Student: The target is dephospho-CoA kinase from the Terrabacteria group: MTKTRGRRALALVGMPGAGKSVCAKHLESLGFFQFRFGGIVVREVLGRSWPLTPENERIVREELRAKDGMAAIAKQAIPVLREALEEHPNIVIDGLYSWSEYKLLRKELDAELIVVAVISERRVRYDRLARRKERPLSEDEAESRDYAEIEKLEKGGPIAIADFVLVNNGKRKKLIKKLDRLIEKLDFEPK

The starting minibinder has 63 residues: NEEEEELEEEIKGLSLEELIKRLLRVINVVVNYGGLLTKEEIAKGKSQMRVYARMIIKKIREQ

Computed backbone of the complex, before any changes:
Amino acid sequence: MTKTRGRRALALVGMPGAGKSVCAKHLESLGFFQFRFGGIVVREVLGRSWPLTPENERIVREELRAKDGMAAIAKQAIPVLREALEEHPNIVIDGLYSWSEYKLLRKELDAELIVVAVISERRVRYDRLARRKERPLSEDEAESRDYAEIEKLEKGGPIAIADFVLVNNGKRKKLIKKLDRLIEKLDFEPK
Amino acid sequence: NEEEEELEEEIKGLSLEELIKRLLRVINVVVNYGGLLTKEEIAKGKSQMRVYARMIIKKIREQ
Repeated sequence: MTKTRGRRALALVGMPGAGKSVCAKHLESLGFFQFRFGGIVVREVLGRSWPLTPENERIVREELRAKDGMAAIAKQAIPVLREALEEHPNIVIDGLYSWSEYKLLRKELDAELIVVAVISERRVRYDRLARRKERPLSEDEAESRDYAEIEKLEKGGPIAIADFVLVNNGKRKKLIKKLDRLIEKLDFEPK
Repeated sequence: NEEEEELEEEIKGLSLEELIKRLLRVINVVVNYGGLLTKEEIAKGKSQMRVYARMIIKKIREQ
């Protein structure tokens, strides 16, 4: 007998400024357990008894990838994700960016991986990034970040093959309504 | 303990602002990643929180 016929994980993907964090927070408020890939790096820093700093997190991330490749963090995440799927009816994955990580999860995770792309026009995203309160980005910085995420993090692949798309060129409330309709359509259990 | 003493020596020269930023980072990790962390890893995070809080209080008292 299969043990996880109804097990599903929702992965949010999208370029900076598209609205993924709004979606993730909303799903969390609906009872989704948010699995953050960045937690794998933080665990390793703490396991080494190192202070939690951006520099130590960068060192660990680079070491893991040098040892096990672009899917290194996903390799370590899989057993933790399996445990989370046993404990939580609804999971949203945050921080799954790399094509290599997507392929590994698709192959090794014994759950349905539903990819939801949050898509906004580039001009709209850059305007949001320029106007945000924390670390506003110039147009040149936003473009540089897009290039780095595509080239260094392999981010384009999961977005390109998303199972569902949420277009977000307007207000936050409209995005949330679209997300609610998608969740209802997919028949995710509340809680 | 030895890990706390090592951290204390490492952060001695940080400004009050830098100490507060580091404390907030560790708090954020324990709160938002706690479901991913083992009890031992959470304890290490809390240990770092204590060291930062102690140093912040010390710097405030020295002003």

Where do they meet?

Tutor: The site spans the target's strand around F35 and R36, a helix from G38 to G47, a loop from S49 to T53, and the helix carrying P54 and E57. The binder faces it with three helices, chiefly the second. All structures and outcomes here are computed, not measured.

Student: Does Y33S make this a weaker binder?

Tutor: Yes, far weaker, by prediction. The binder's Y33, on helix 2, lies against target R36, G38 and G39. With serine, no reliable complex emerges. Glycines leave the target's backbone exposed, and serine may be too small and polar to cover it.

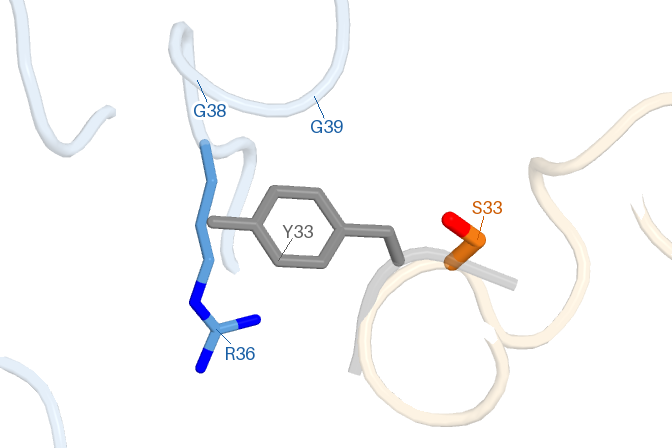
Y33S is overlaid on the earlier pose, with the old side chain gray, the new one orange, and target R36, G38 and G39 blue. Dashes in these pictures mark polar contacts in a single prediction; the discussion ignores those that don't recur across predictions.

Student: Compared with the starting design, does E10M with N32Q improve binding?

Tutor: Yes, predicted binding improves, and this becomes the current lead. On helix 1, E10 only grazed target P51, whereas M10 rests against it. On helix 2, Q32 keeps the backbone hydrogen bond to target R36 and adds packing there. Binder R25 also gains target P54, and Y33 gains target V42. Greasy methionine plausibly suits proline's ring, and glutamine reaches farther than asparagine, but neither mutation can be credited alone.

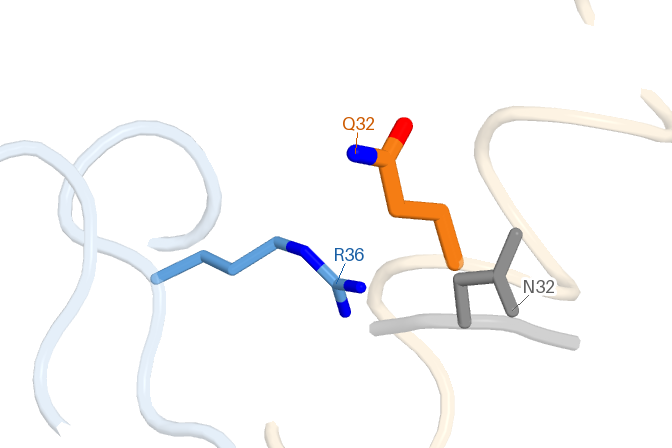
N32Q is shown beside target R36.

Student: Would R22V with E41F hurt the binder's grip?

Tutor: Yes, it is expected to weaken binding. On helix 2, R22 merely brushed target T53, while V22 meets target L52. On helix 3, F41 still touches target R43 and L46 but cannot form E41's salt bridge to R43. Binder Q32 also loses target R36. New packing elsewhere apparently fails to compensate.

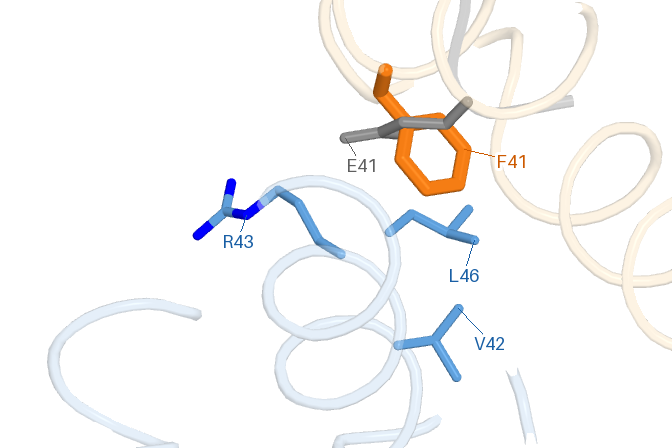
E41F is shown with target V42, R43 and L46.

Student: Does R25K with Q48Y improve or worsen binding?

Tutor: It worsens predicted binding greatly. R25, on helix 2, touched target P54 and formed a salt bridge with E57. Q48, on helix 3, lay against target P51 and hydrogen-bonded to the backbone of W50 and L52. The new design has no trustworthy placement, and either mutation could be responsible.

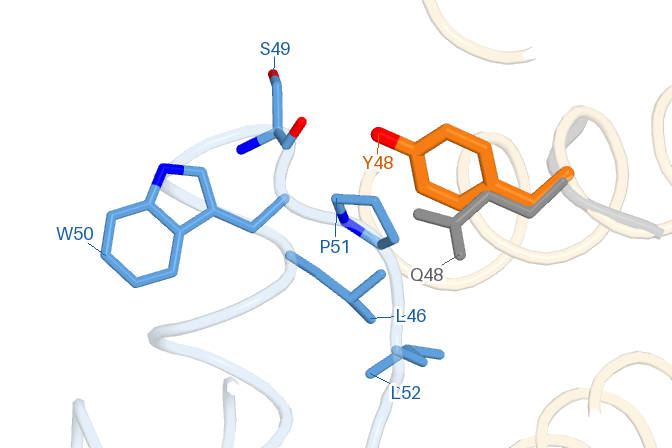
Q48Y is overlaid on the earlier pose near target W50, P51 and L52.

Student: Would Y33W be worth keeping?

Tutor: No, modelled binding declines sharply. Tyrosine covered target R36, G38, G39 and V42, while tryptophan leaves the binding arrangement uncertain. Its larger ring may not fit so close to the target's backbone.

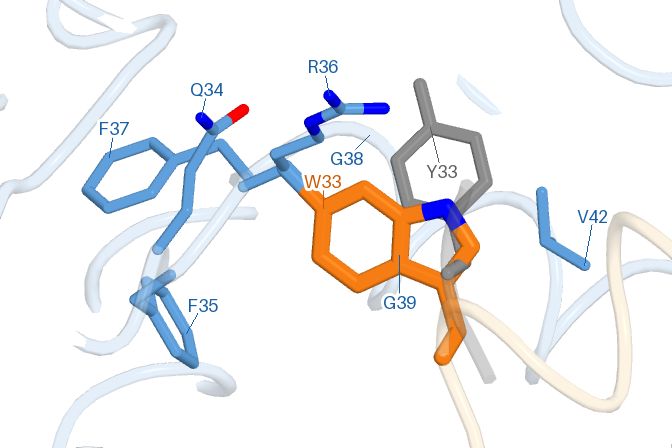
Y33W is shown with target R36, G38, G39 and V42.

Student: Tell me plainly whether K44W with Q48I helps or harms.

Tutor: It harms predicted binding severely. K44, on helix 3, hydrogen-bonded to target S49 and the backbone of L46, while Q48 held the target loop's backbone. No convincing complex remains. Hydrophobic replacements probably serve these polar groups poorly, though their effects cannot be separated here.

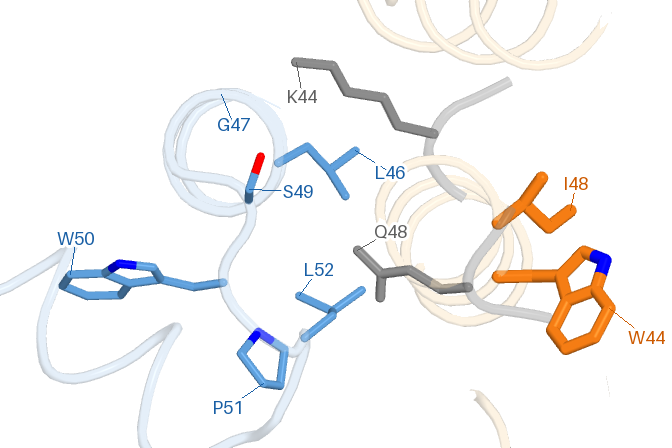
K44W and Q48I are shown with target L46 and S49 through L52.

Student: Does Q32W make it a weaker binder?

Tutor: Yes, it is predicted to be weaker. The backbone hydrogen bond to target R36 survives, but glutamine's packing against that residue disappears. The rigid ring seems unable to settle where the flexible side chain did.

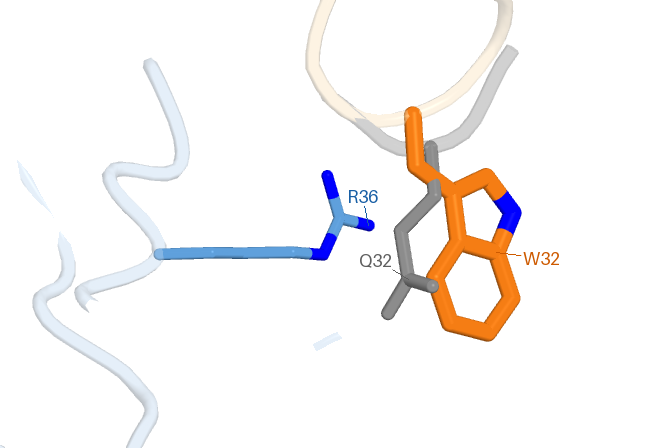
Q32W is shown beside target R36.

Student: Against the current lead, does R25A improve binding?

Tutor: No, computed binding falls steeply. Alanine makes no lasting target contact, giving up both P54 and the salt bridge to E57. As a lone mutation, it suggests that position 25 needs enough reach to engage this patch.

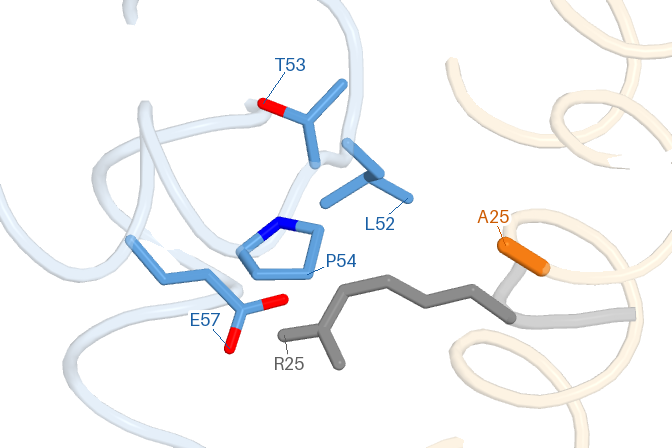
R25A is shown with target L52, T53, P54 and E57.

Student: Would R25P with E41P hurt the grip?

Tutor: Yes, the predicted loss is large. Prolines cannot form the salt bridges to target E57 and R43, and the design finds no dependable position. They may also distort binder helices 2 and 3, since proline lacks the backbone hydrogen that helices use.

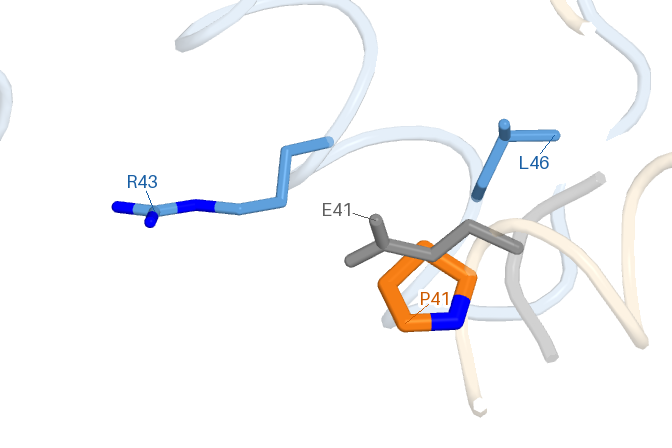
E41P is shown with target R43 and L46.

Student: Does K44E improve or worsen binding?

Tutor: It worsens it greatly in the prediction, leaving no credible docking. Lysine lay along target L46 and hydrogen-bonded to its backbone and to S49. Glutamate cannot donate such bonds, and its negative charge probably sits badly near the carbonyl oxygens ending that target helix.

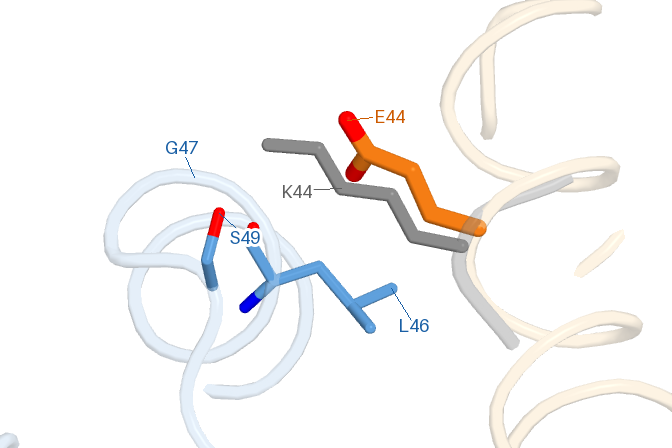
K44E is overlaid on the earlier pose near target L46, G47 and S49.

Student: If Q48M were adopted, would it be worth keeping?

Tutor: No, predicted binding drops a long way. Methionine touches target S49, replacing glutamine's contact with P51 and its bonds to the W50 and L52 backbone. Binder R25 also loses target P54, and Q32 loses target R36. Since methionine is similar in size, the amide is probably what matters.

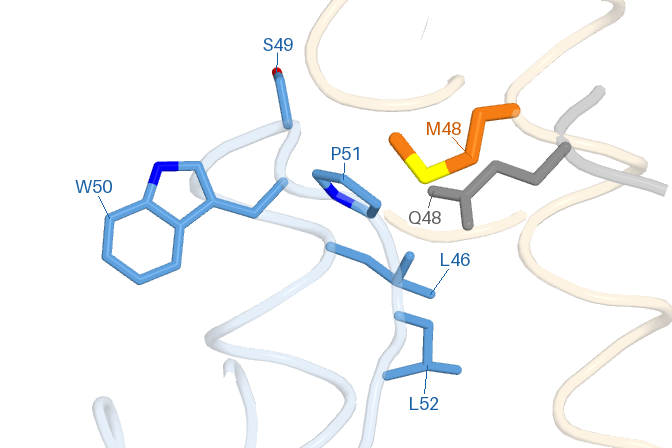
Q48M is shown with target L46 and S49 through L52.

Student: Does Q32M with L36A help or harm?

Tutor: It harms modelled binding badly. Q32 engaged target R36, while L36, on helix 2, nestled against target F35 and G39. The new complex is too uncertain to read. Alanine may leave a gap, but methionine could share the blame.

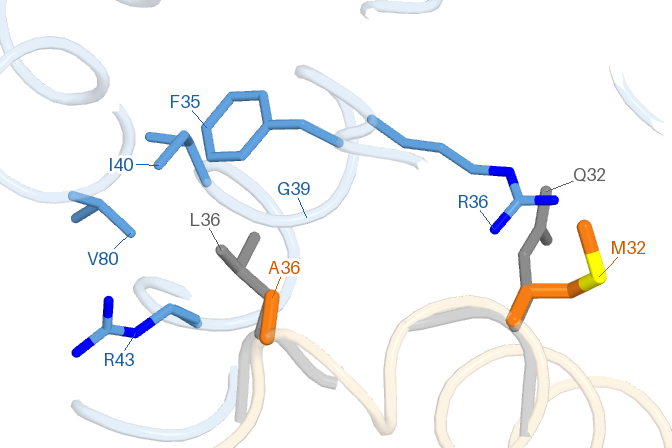
L36A and Q32M are overlaid on the earlier pose near target F35, R36 and G39.

Student: Does L36Q make it a weaker binder?

Tutor: Stronger, in fact, by prediction, and it joins E10M and N32Q in the current lead. Glutamine keeps contact with target F35, trades G39 for R36, and hydrogen-bonds to R36's backbone. Binder E41 loses target L46. The strand seems to offer a polar partner that leucine could not use.

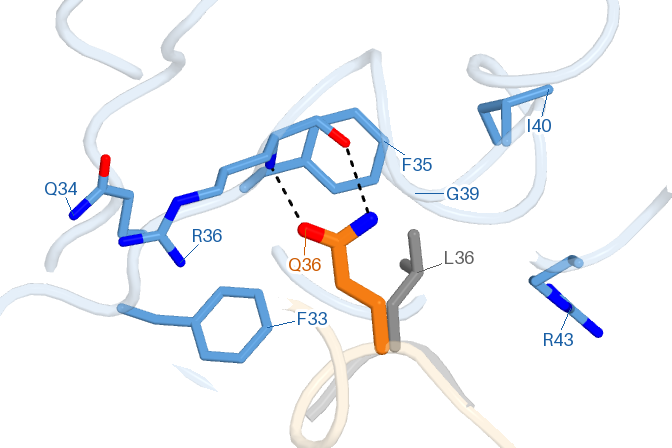
L36Q is shown with target F35, R36 and G39.

Student: Does E3Q improve on the current lead?

Tutor: No, predicted binding is on a par, so E3 stays. On helix 1, glutamine still touches target S49 but drops the hydrogen bond, suggesting that bond matters little. Elsewhere, binder E41 regains target L46 and R22 loses target T53.

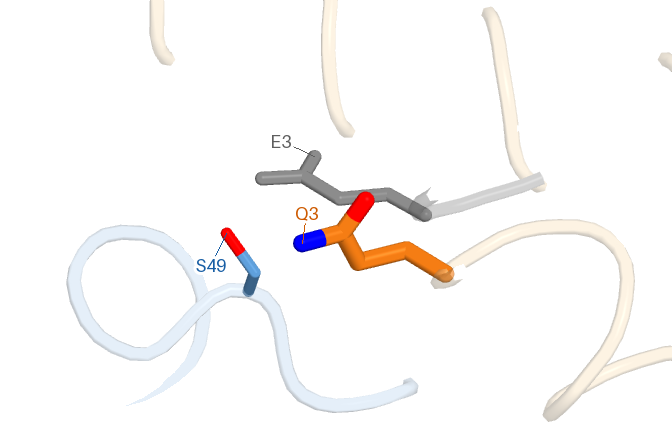
E3Q is shown beside target S49.

Student: Would R22Q with Y33T hurt the grip?

Tutor: No, binding is expected to hold steady, and the current lead stands. Q22 lets go of target T53. T33 keeps target R36 and G39 but loses G38 and V42, while binder E41 regains target L46. So a ring at 33 is not essential here. Threonine's methyl may supply packing that serine lacked, or the intervening mutations may add tolerance; the contacts don't settle it.

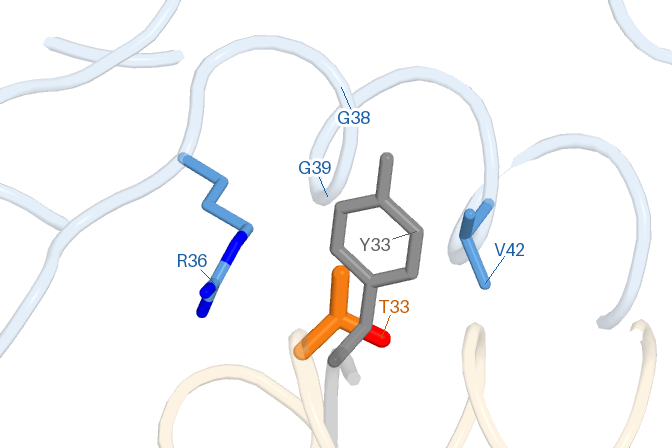
Y33T is shown with target R36, G38, G39 and V42.

Student: Does R25Y with G35P improve or worsen binding?

Tutor: It improves predicted binding, and both enter the current lead. Y25 replaces the salt bridge to target E57 with a hydrogen bond and spreads across L52, T53, P54 and E57. Near the end of helix 2, P35 presses against target F33, which glycine hardly reached. Binder L37 also gains target V42. Broader packing is a plausible explanation, though each mutation's share is unknown.

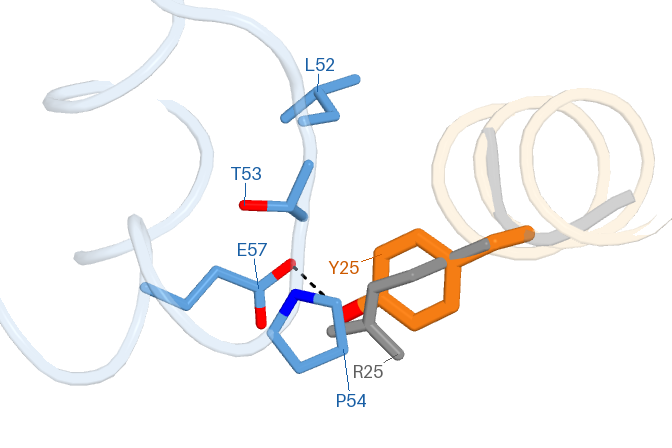
R25Y is shown with target L52, T53, P54 and E57.

Student: Would E3K be worth keeping?

Tutor: Not especially; computed binding barely changes, so E3 stays. Lysine touches target S49 without the hydrogen bond, and binder L37 loses target V42. With negative, neutral and positive residues faring alike, charge seems unimportant here.

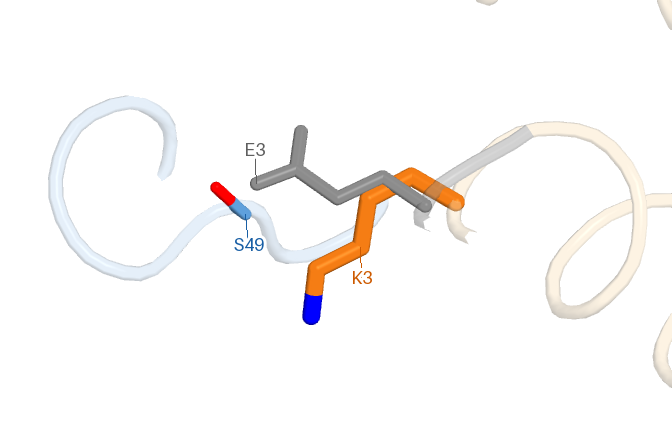
E3K is shown beside target S49.

Student: Plainly, does Y25K with Q36L help or harm?

Tutor: It harms predicted binding greatly, with no clear bound arrangement. It removes both the ring covering target L52 through P54 and the amide bonded to target R36's backbone. Leucine was tolerated at 36 earlier, which casts suspicion on lysine, but no design isolates K25.

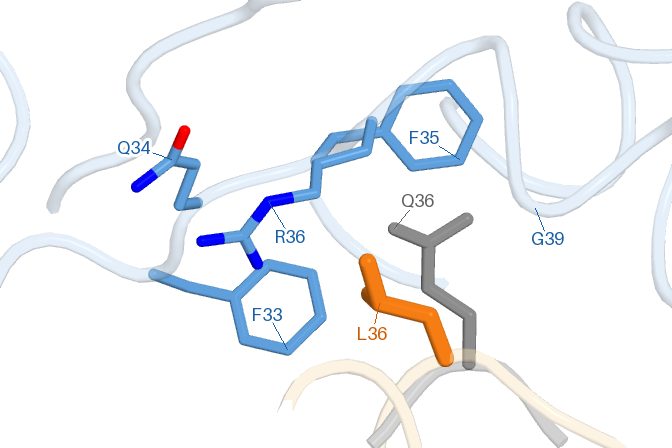
Q36L is overlaid on the earlier pose near target F35, R36 and G39.

Student: Which design is best overall?

Tutor: The one carrying E10M, R25Y, N32Q, G35P and L36Q. It is predicted to bind far better than the start, with a confidently modelled interface: NEEEEELEEMIKGLSLEELIKRLLYVINVVVQYGPQLTKEEIAKGKSQMRVYARMIIKKIREQ

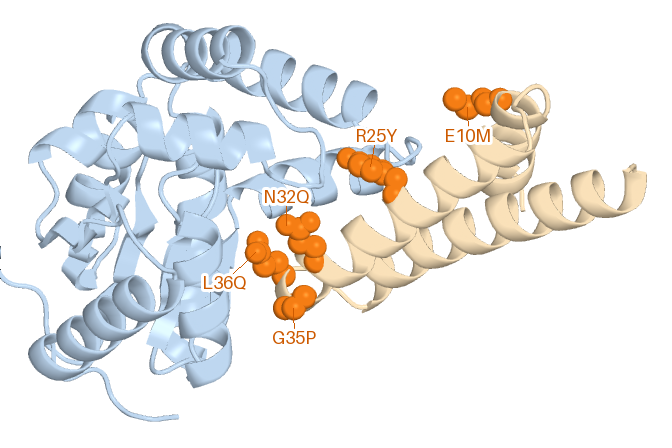
The final complex shows the target in pale blue and the binder in pale orange, with side chains that differ from the start as orange spheres.

Student: So what does this target want from a binder?

Tutor: The predictions favor hydrogen bonds to its exposed backbone: binder Q48 to target W50 and L52, binder K44 to target L46, and binder Q36 to target R36. They also favor a long side chain at 25 that reaches target P54 and E57, with tyrosine faring best alongside P35.

Around these, the favored design sets Q32 against target R36, Y33 over the target's glycines, E41 opposite target R43, and M10 on target P51. Its unchanged V26, V29 and L37 cover the target's hydrophobic V42, L46 and L52. Position 3 looks tolerant, and T33 is acceptable in a design with Q22 and Q36.

The predictions argue against losing the amide at 48, reversing the charge at 44, alanine at 25, serine at 33, tryptophan at 32 or 33, and paired prolines at 25 and 41.